Replacements in an antibody Fv against a molybdopterin synthase subunit

The target is the molybdopterin synthase sulfur carrier subunit from a Planctomycetota bacterium.

Target sequence: MKVKIRYCGQLKQAAGCPVEEVEPDSGLSAQELIASVAASHGEPLSGYLLDASGGLRATVLAFVNEEQVDWETAKPLGDGDELVFMSAIAGG

Starting Fv, numbered sequentially along each chain: VH: EVQLVQSGAEVKKPGSSVKVSCKASGYTSGYYEIHWVRQAPGQSLEWIGYIFMGLGITDYNQKFKNRATLTVDNPTNTAYMELSSLRSEDTAFYYCVNNLDDHSYWGQGTLVTVSS VL: DIQLTQSPSTLSASVGDRVTITCRASESVSIYGVDLLTWFQQKPGKAPKLLMYAASNLASGVPSRFSGSGSGTEFTLTISSLQPDDFATYYCQQAVDDPWSFGQGTKVEVK

Structure prediction before any mutation:
């Protein structure tokens, strides 16, 4: 399946691009995709997205199709979904 | 543990330039953003721009784009803000700022006074 | 550019008072239902200190007497029972769009 990833504000520079498209396996959750994206990019993006425990940083917001990701509930991604990252403090 | 330490106060004449330093310490990554913000005495805050430490990528408030230059010396983890063609309206405290998680780390401020 | 206007500009209060400060944005600072408005506290001769982010989230170490509310273009910062340490100037800030912008400030001073 195809999923679009958008980086807002300072996260664009951490990612090295404003938008990218990935082809995750069918049934992958948003949380699993976020972990995969952080791993494939490495620093600086991984340090901006994830804390030391591997969870999303407290001030990073993640959205799938304009709905905030519930970190407690695994939800499968669908073909054509858009994952958006932004910072609650730095904005943008 | 994160600290931003700025250079000392400056007194400048109109038409000259100033370069303020901001030495960062306590970061575990070489990649983070330093924003520059100024505050004229008794006034509100005004954003100048930022530099992405480690990468050297910059972006500026359009108001300052032709006069401000943000640079970094990576070996010393020091960011610099240079403002040229100074005028009396540039008299302000200049701050470097890094936001991380639910913290906002600020340098102690550098007073730049522009007088004839 | 997004302009932020605070009211009042100056507020005289006593210890124990409930204090409310308003910030109004010229455009919505809400993205996908999240209000990206930040509050800072500043004391004379000091750098600003982060109080709240995303309109209503307390920053680390900030006392629970501080609370934030509002959405879209209208926001408030409330101090439920003013303490001596709370006499300061308060700024709202947005970073939804470049450039960052700040309100003009609200000075809370001793009555």
């Amino acid at each position: 399946m195809k999923v679009k990833i958008r980086y807002c504000g300072q996260l664009k520079q951490a990612a090295g691009c404003p938008v990218e498209e990935v082809e995750p396996d069918s049934g992958l959750s948003a949380q699993e995709l976020i972990a995969s994206v952080a791993a494939s990019h490495g620093e600086p993006l991984s340090g901006y997205l994830l804390d030391a425990s591997g969870g999303l940083r407290a001030t990073v917001l993640a959205f799938v199709n304009e709905e905030q990701v519930d970190w407690e509930t695994a939800k499968p991604l669908g073909d054509g979904d858009e994952l958006v990252f932004m910072s609650a403090i730095a904005g943008g | 543990e994160v600290q931003l330490v700025q250079s000392g106060a400056e007194v400048k004449k109109p038409g000259s330039s100033v370069k303020v330093s901001c030495k960062a310490s306590g970061y575990t990554s070489g990649y983070y953003e330093i924003h520059w913000v100024r505050q004229a005495p008794g006034q509100s805050l005004e954003w100048i721009g930022y530099i992405f430490m480690g990468l050297g990528i910059t972006d500026y408030n359009q108001k300052f784009k032709n006069r401000a230059t943000l640079t970094v010396d990576n070996p010393t983890n020091t960011a610099y803000m240079e403002l040229s063609s100074l005028r009396s309206e540039d008299t302000a405290f200049y701050y470097c700022v890094n936001n991380l998680d639910d913290h906002s780390y600020w340098g102690q401020g550098t007073l730049v006074t522009v007088s004839s | 550019d997004i302009q932020l206007t605070q009211s009042p500009s100056t507020l005289s209060a006593s210890v124990g008072d409930r204090v409310t400060i308003t910030c109004r944005a010229s455009e919505s600072v809400s993205i996908y239902g999240v209000d990206l408005l930040t509050w800072f506290q500043q004391k004379p001769g000091k750098a600003p200190k982060l109080l709240m982010y995303a309109a209503s989230n307390l920053a680390s170490g900030v006392p629970s007497r501080f609370s934030g509310s509002g959405s879209g273009t209208e926001f408030t910062l409330t101090i439920s029972s003013l303490q001596p340490d709370d006499f300061a100037t308060y700024y709202c800030q947005q970073a939804v769009d470049d450039p960052w912008s700040f309100g003009q400030g609200t000075k809370v001073e001793v009555k």

Nothing here comes from measurement; every structure and every effect on binding is predicted.

1. With VH Y32→F/F52→H and VL L36→V/W100→F, the Fv is predicted to grip the target less well than the starting design, which remains the baseline. Originally, VH F52 lies against target Q13, A14, P44 and Y48, and VL L36 against target A88, while the other two residues only graze the surface. The variant cannot be placed reliably, so its contacts offer no explanation.

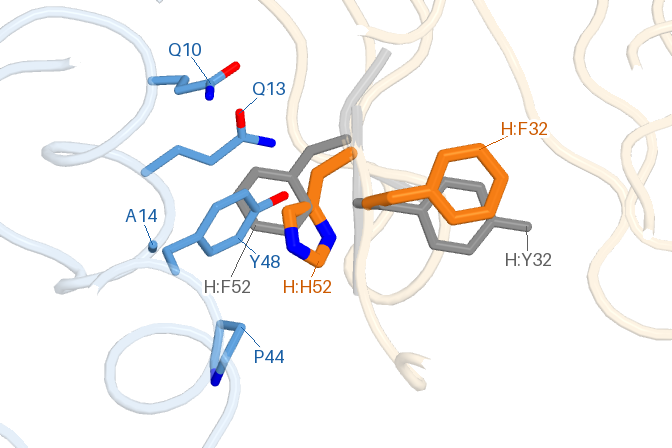
VH F52→H and Y32→F near target Q10, Q13, A14, P44 and Y48, with old side chains gray, new ones orange and target residues blue. The close-ups each come from a single predicted structure, whose polar contacts are dashed; the text goes by what most predictions agree on, which may be fewer bonds.

2. Predicted binding by the VH H35→Y and VL A95→S variant surpasses that of the baseline, and both replacements carry forward. VH H35 only brushes target Q10, whereas the longer tyrosine reaches A90 and G91 in the target's C-terminal tail and hydrogen-bonds to the G91 backbone. VL S95 stays against target A90 but loses a backbone bond to G92, and VH N99 gains a bond to the target A90 backbone. A better hold on the tail may explain the gain.

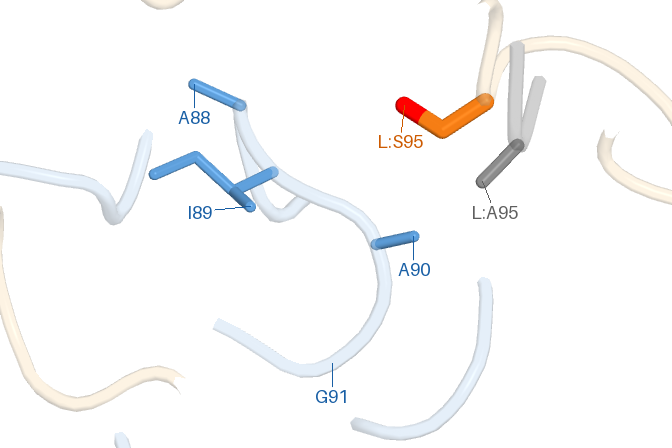
VL A95→S beside target A88, I89, A90 and G91.

3. For VH Y35→L/Y50→D/F52→L and VL Y53→S, the prediction is looser binding, and the baseline stands. VH L35 cannot keep the hydrogen bond to target G91. VH D50 and L52 largely give up target Q10 and Q13, and VL S53 no longer reaches target T59 or I89. Removing four aromatic rings together probably leaves too little surface covered.

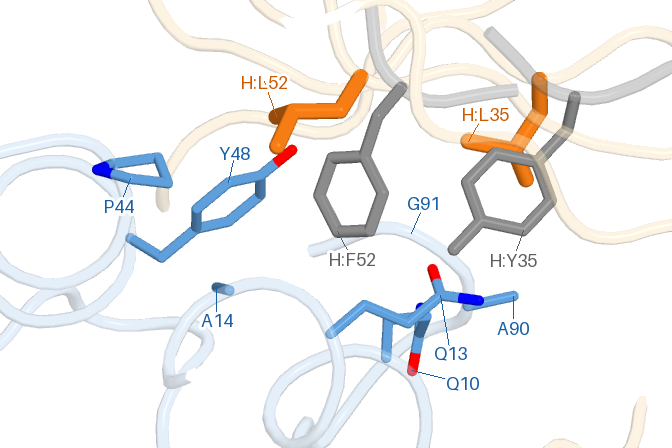
VH F52→L and Y35→L with target Q10, Q13, A14, P44, Y48, A90 and G91.

4. With VH E33→F/Y35→H, the modelled grip improves, giving a new baseline. VH F33 keeps the glutamate's contact with target Q10 and Y48 and adds Q13, though a backbone bond to Y48 drops out in this model. The restored VH H35 hydrogen-bonds to target Q10 in place of G91. A ring plausibly suits this uncharged patch better than a carboxylate, which is costly to bury.

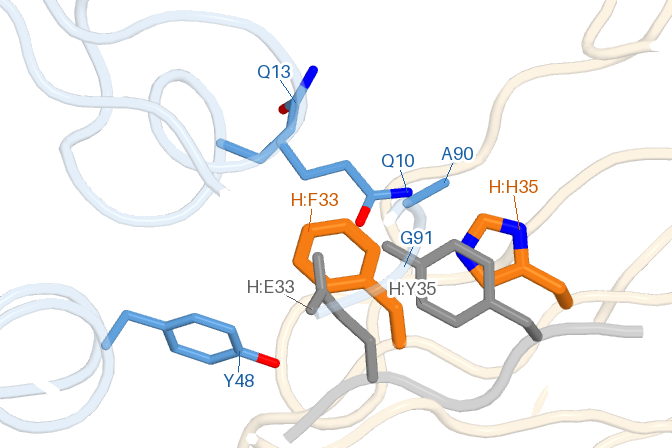
VH E33→F and Y35→H with target Q10, Q13, Y48, A90 and G91.

5. Computed binding by the VH F52→L/N99→V and VL D98→W variant far exceeds that of the baseline, and all three replacements are kept. VL D98 has no lasting contact, but tryptophan rests against target G9 and hydrogen-bonds to the G92 backbone. Glycines leave the main chain exposed, which suits a broad, flat ring. VH V99 gives up a bond to target A90 but offers I89 a nonpolar neighbor. VH L52 touches less than phenylalanine does, while nearby VH L55 now meets target P44. The tryptophan is a likely contributor, though it is not tested alone.

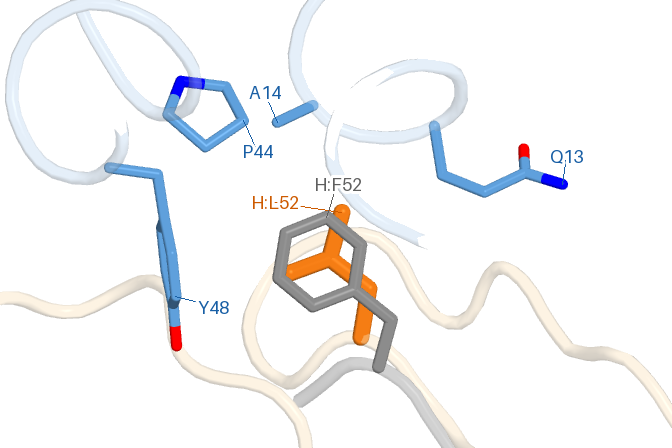
VH F52→L near target Q13, A14, P44 and Y48.

6. For VH V99→F and VL T38→L, predicted binding is about the same, and neither is adopted. VH F99 meets target I89 as valine does, and VL L38 turns a faint contact with I89 into a firmer one. However, VL L50 loses target I89 and VH D101 loses its backbone bond to target T59. Extra bulk here seems only to trade contacts.

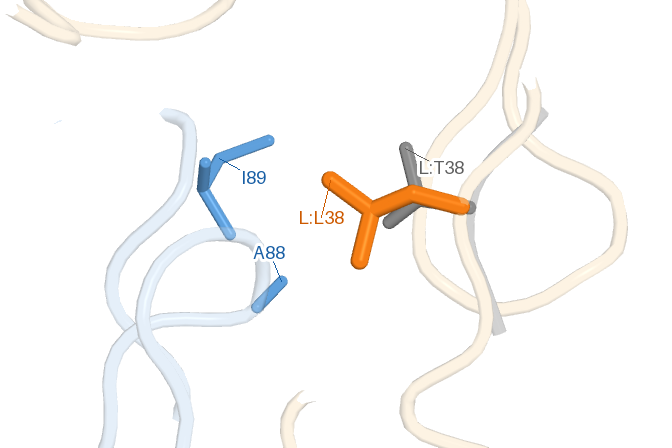
VL T38→L beside target A88 and I89.

7. With VH S29→G/Y50→H/L55→Y/D102→S, the Fv is expected to hold the target less well, so the baseline is unchanged. VH H50 preserves the hydrogen bond to target Q13 but not the tyrosine's packing against Q10 and Q13. VH Y55 adds a bond to the target E43 backbone, while positions 29 and 102 have little contact before or after. VL W98 also loses its bond to target G92. The losses apparently outweigh the new bond.

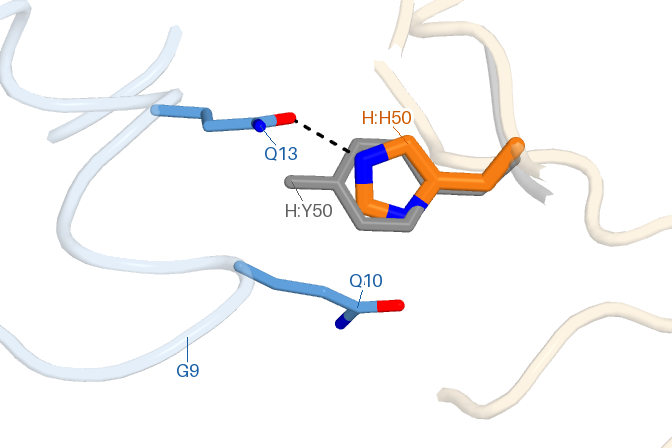
VH Y50→H near target G9, Q10 and Q13.

8. Predicted binding by the VL Y53→V/W98→A variant falls far behind the baseline, and it is dropped. VL Y53 spans target T59, A88 and I89, but valine reaches only I89. VL A98 loses both target G9 and the bond to G92, and VL W100 loses its bond to the target A90 backbone. Small side chains appear unable to hold the tail as the rings do.

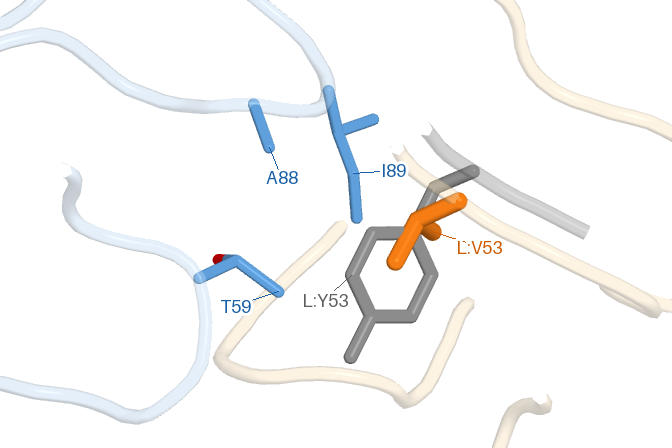
VL Y53→V with target T59, A88 and I89.

9. For VH Y31→K/L52→D and VL Y53→M, the model gives much looser binding, and the baseline stays. VL M53 covers the same target residues as tyrosine. VH K31 keeps target P44 but leaves E43, forming no salt bridge despite its charge. VH D52 makes no lasting contact, and neighboring VH L55 and I57 lose target P44 and Q13. Charged groups may sit poorly on this part of the surface.

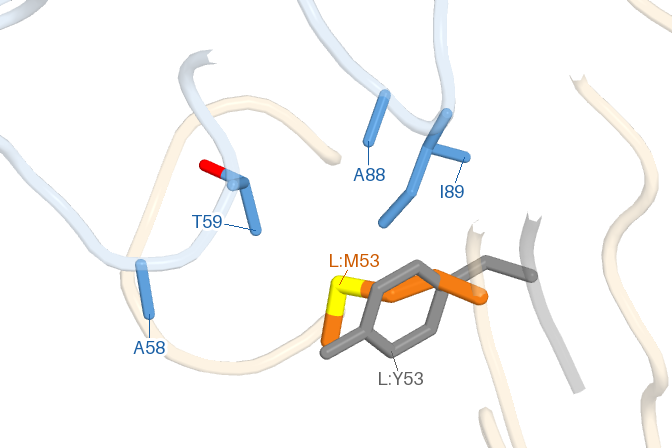
VL Y53→M with target A58, T59, A88 and I89.

10. With VH D101→N and VL S95→G, the predicted grip is much weaker, and both are discarded. VH D101 forms a salt bridge with target R57 and a backbone bond to T59. Neutral asparagine still hydrogen-bonds to R57 but keeps neither of those interactions. Without a hydroxyl, VL G95 loses the bond that serine makes to the target I89 backbone in this baseline. Either loss could account for the drop.

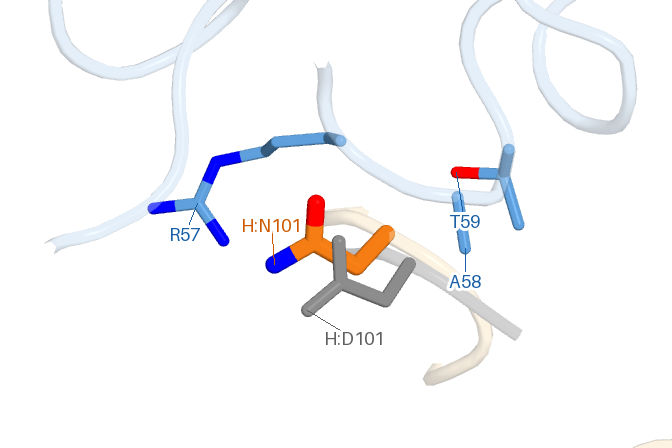
VH D101→N with target R57, A58 and T59.

11. Modelled binding by the VH Y31→F/Y32→L/N98→S and VL Y53→F variant surpasses the baseline, and it becomes the new one. VH F31 retains target E43 and P44, and VL F53 retains target T59 and I89 while losing A88, so neither hydroxyl seems necessary. VH L32 grazes target Y48 as tyrosine does, and VH S98 loses a faint contact there. The additions lie elsewhere, with VH S29 meeting target E43 and VH L100 meeting target Y48, perhaps because the loops settle differently.

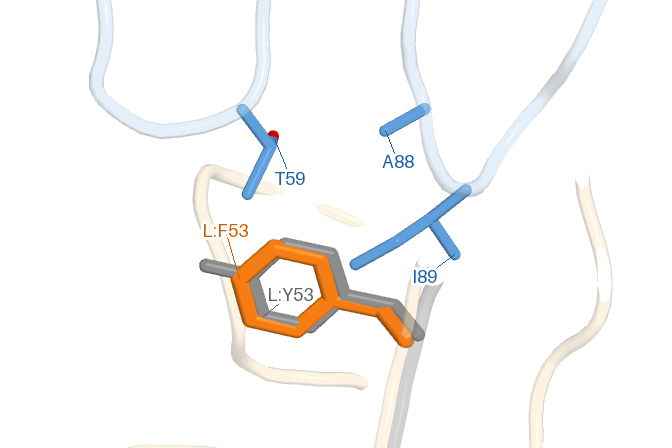
VL Y53→F with target T59, A88 and I89.

12. For VH L32→P/F33→I/D101→I/D102→F, predicted binding is far looser, and the baseline holds. No dependable pose emerges, so any explanation rests on the old contacts. The replacements remove the VH F33 ring from target Q10, Q13, A14 and Y48, and the VH D101 charge from target R57. Proline could also distort CDR-H1.

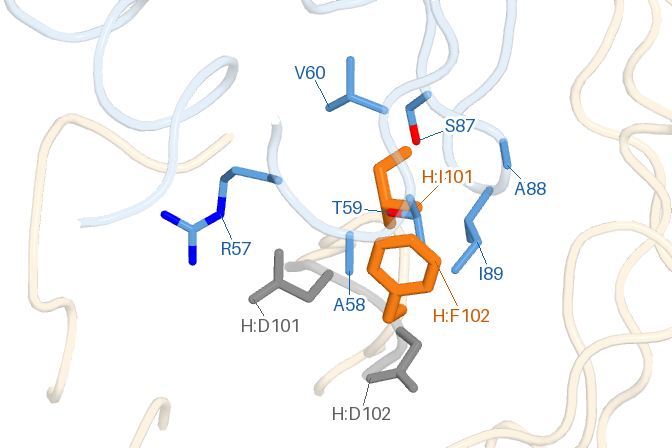
VH D101→I and D102→F, laid onto the baseline pose, with target R57, A58, T59, V60, S87, A88 and I89.

13. With VH L32→I/V99→H/D102→G, the computed grip is much worse, and none is kept. Direct contacts change little: VH I32 grazes target Y48, VH H99 still meets target I89, and VH G102 remains marginal. Elsewhere, VH Y50 and D101 lose their hydrogen bonds to target Q13 and T59. A polar ring beside target I89 or a more flexible CDR-H3 might be responsible, but the contacts do not settle it.

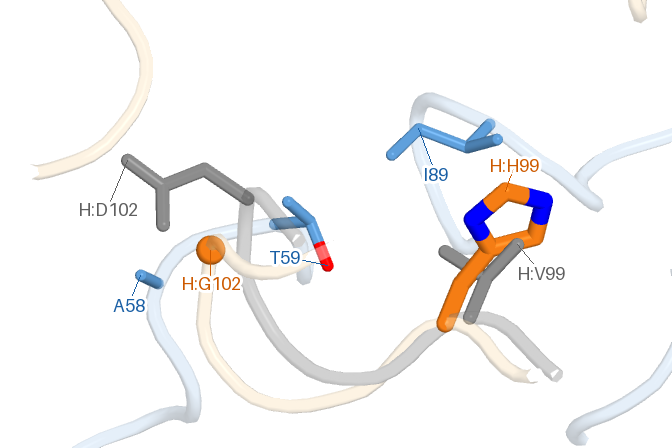
VH V99→H and D102→G near target A58, T59 and I89.

14. Predicted binding by the VL S95→A/W98→D variant trails the baseline, so these reversions are set aside. VL A95 keeps the main-chain bond to target G92 and touches A90, but loses the bond to I89. VL D98 gives up all of the tryptophan's contact with target G9, A90 and G92. Both changes plausibly loosen the tail.

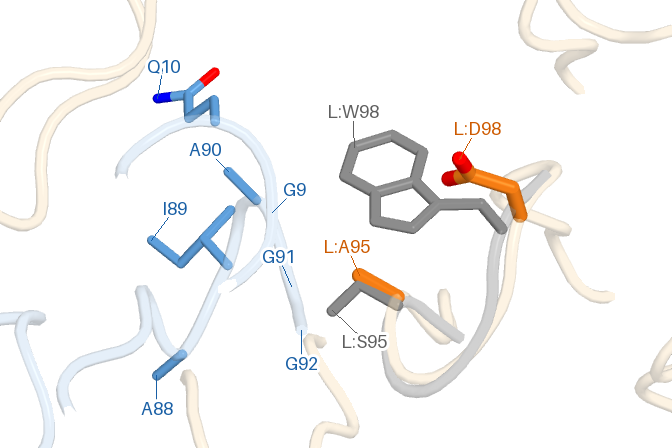
VL S95→A and W98→D with target G9, Q10, A88, I89, A90, G91 and G92.

15. For VH S29→E/L52→G, the prediction is much looser binding, and the baseline is retained. VH E29 leaves target E43 and forms a salt bridge with R57, while VH G52 loses the leucine's light touch on target Q13 and P44. Leucine may support CDR-H2 more than its contacts suggest, or glutamate may be unwelcome near target E43. The added salt bridge does not rescue the variant.

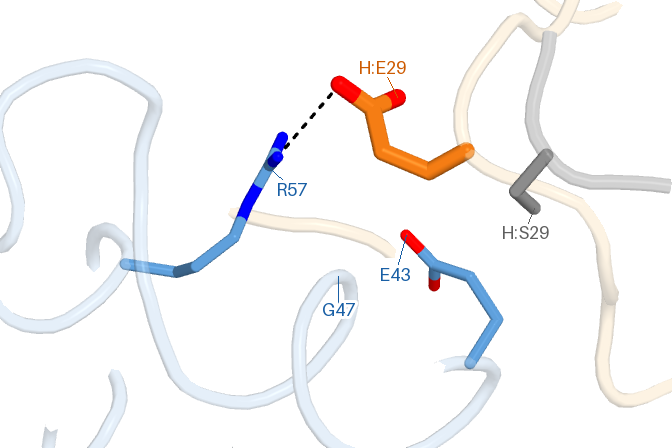
VH S29→E with target E43, G47 and R57.

16. With VH L32→Y and VL S95→A, the Fv is predicted to grip less well, and the baseline stands. VH position 32 only brushes target Y48 either way, but VL A95 again lacks the hydrogen bond to target I89. VH S29 also loses target E43, and VL W98 loses target A90. This fits a useful role for the serine hydroxyl without isolating it.

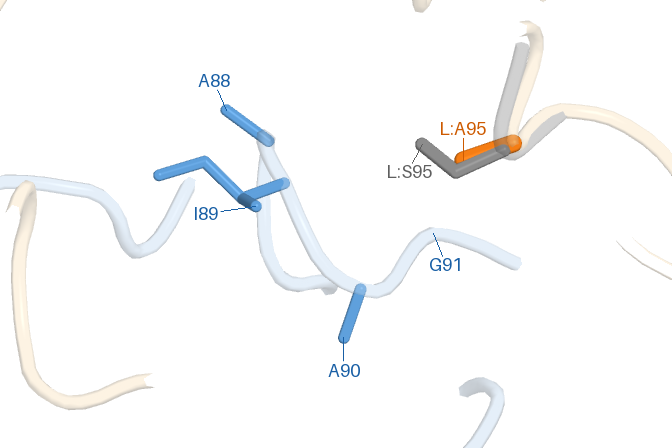
VL S95→A beside target A88, I89, A90 and G91.

The best design is variant 11, with a confidently modelled interface and predicted binding far better than at the start. It carries VH Y31→F/Y32→L/E33→F/F52→L/N98→S/N99→V and VL Y53→F/A95→S/D98→W.

Final sequence: VH: EVQLVQSGAEVKKPGSSVKVSCKASGYTSGFLFIHWVRQAPGQSLEWIGYILMGLGITDYNQKFKNRATLTVDNPTNTAYMELSSLRSEDTAFYYCVSVLDDHSYWGQGTLVTVSS VL: DIQLTQSPSTLSASVGDRVTITCRASESVSIYGVDLLTWFQQKPGKAPKLLMFAASNLASGVPSRFSGSGSGTEFTLTISSLQPDDFATYYCQQSVDWPWSFGQGTKVEVK

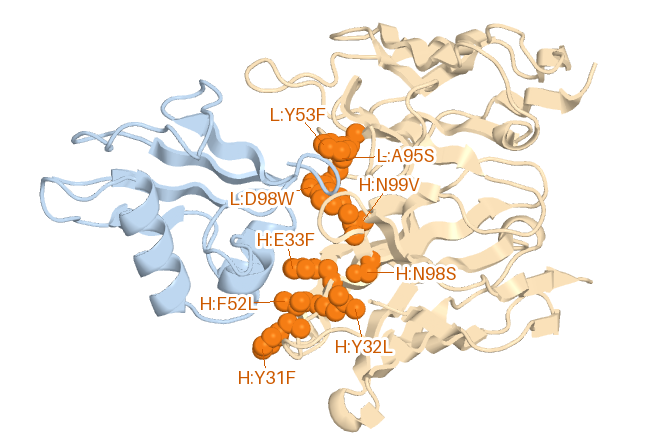
The final complex, with the target pale blue, the Fv pale orange and side chains that differ from the start as orange spheres.

The predictions favor a binder that holds the target's tail, A88 to G92, through both packing and backbone hydrogen bonds. That means tryptophans at VL 98 and 100, serine at VL 95, and nonpolar side chains around target I89, from VH V99, VL L50 and a ring at VL 53. They favor aromatics at VH 31, 33 and 50 against target Q10, Q13, A14, E43, P44 and Y48, and aspartate at VH 101 opposite target R57. VL I31, Y32 and V34 cover the target strand residues L61, F63, V84 and M86, but are never varied.

Since replacements always come in groups, each preference is an inference. The predictions argue against small side chains at VL 53 and 98, removing the charge at VH 101, aspartate or glycine at VH 52, and new charges near target E43 and P44. Extra bulk around target I89 brings no predicted benefit.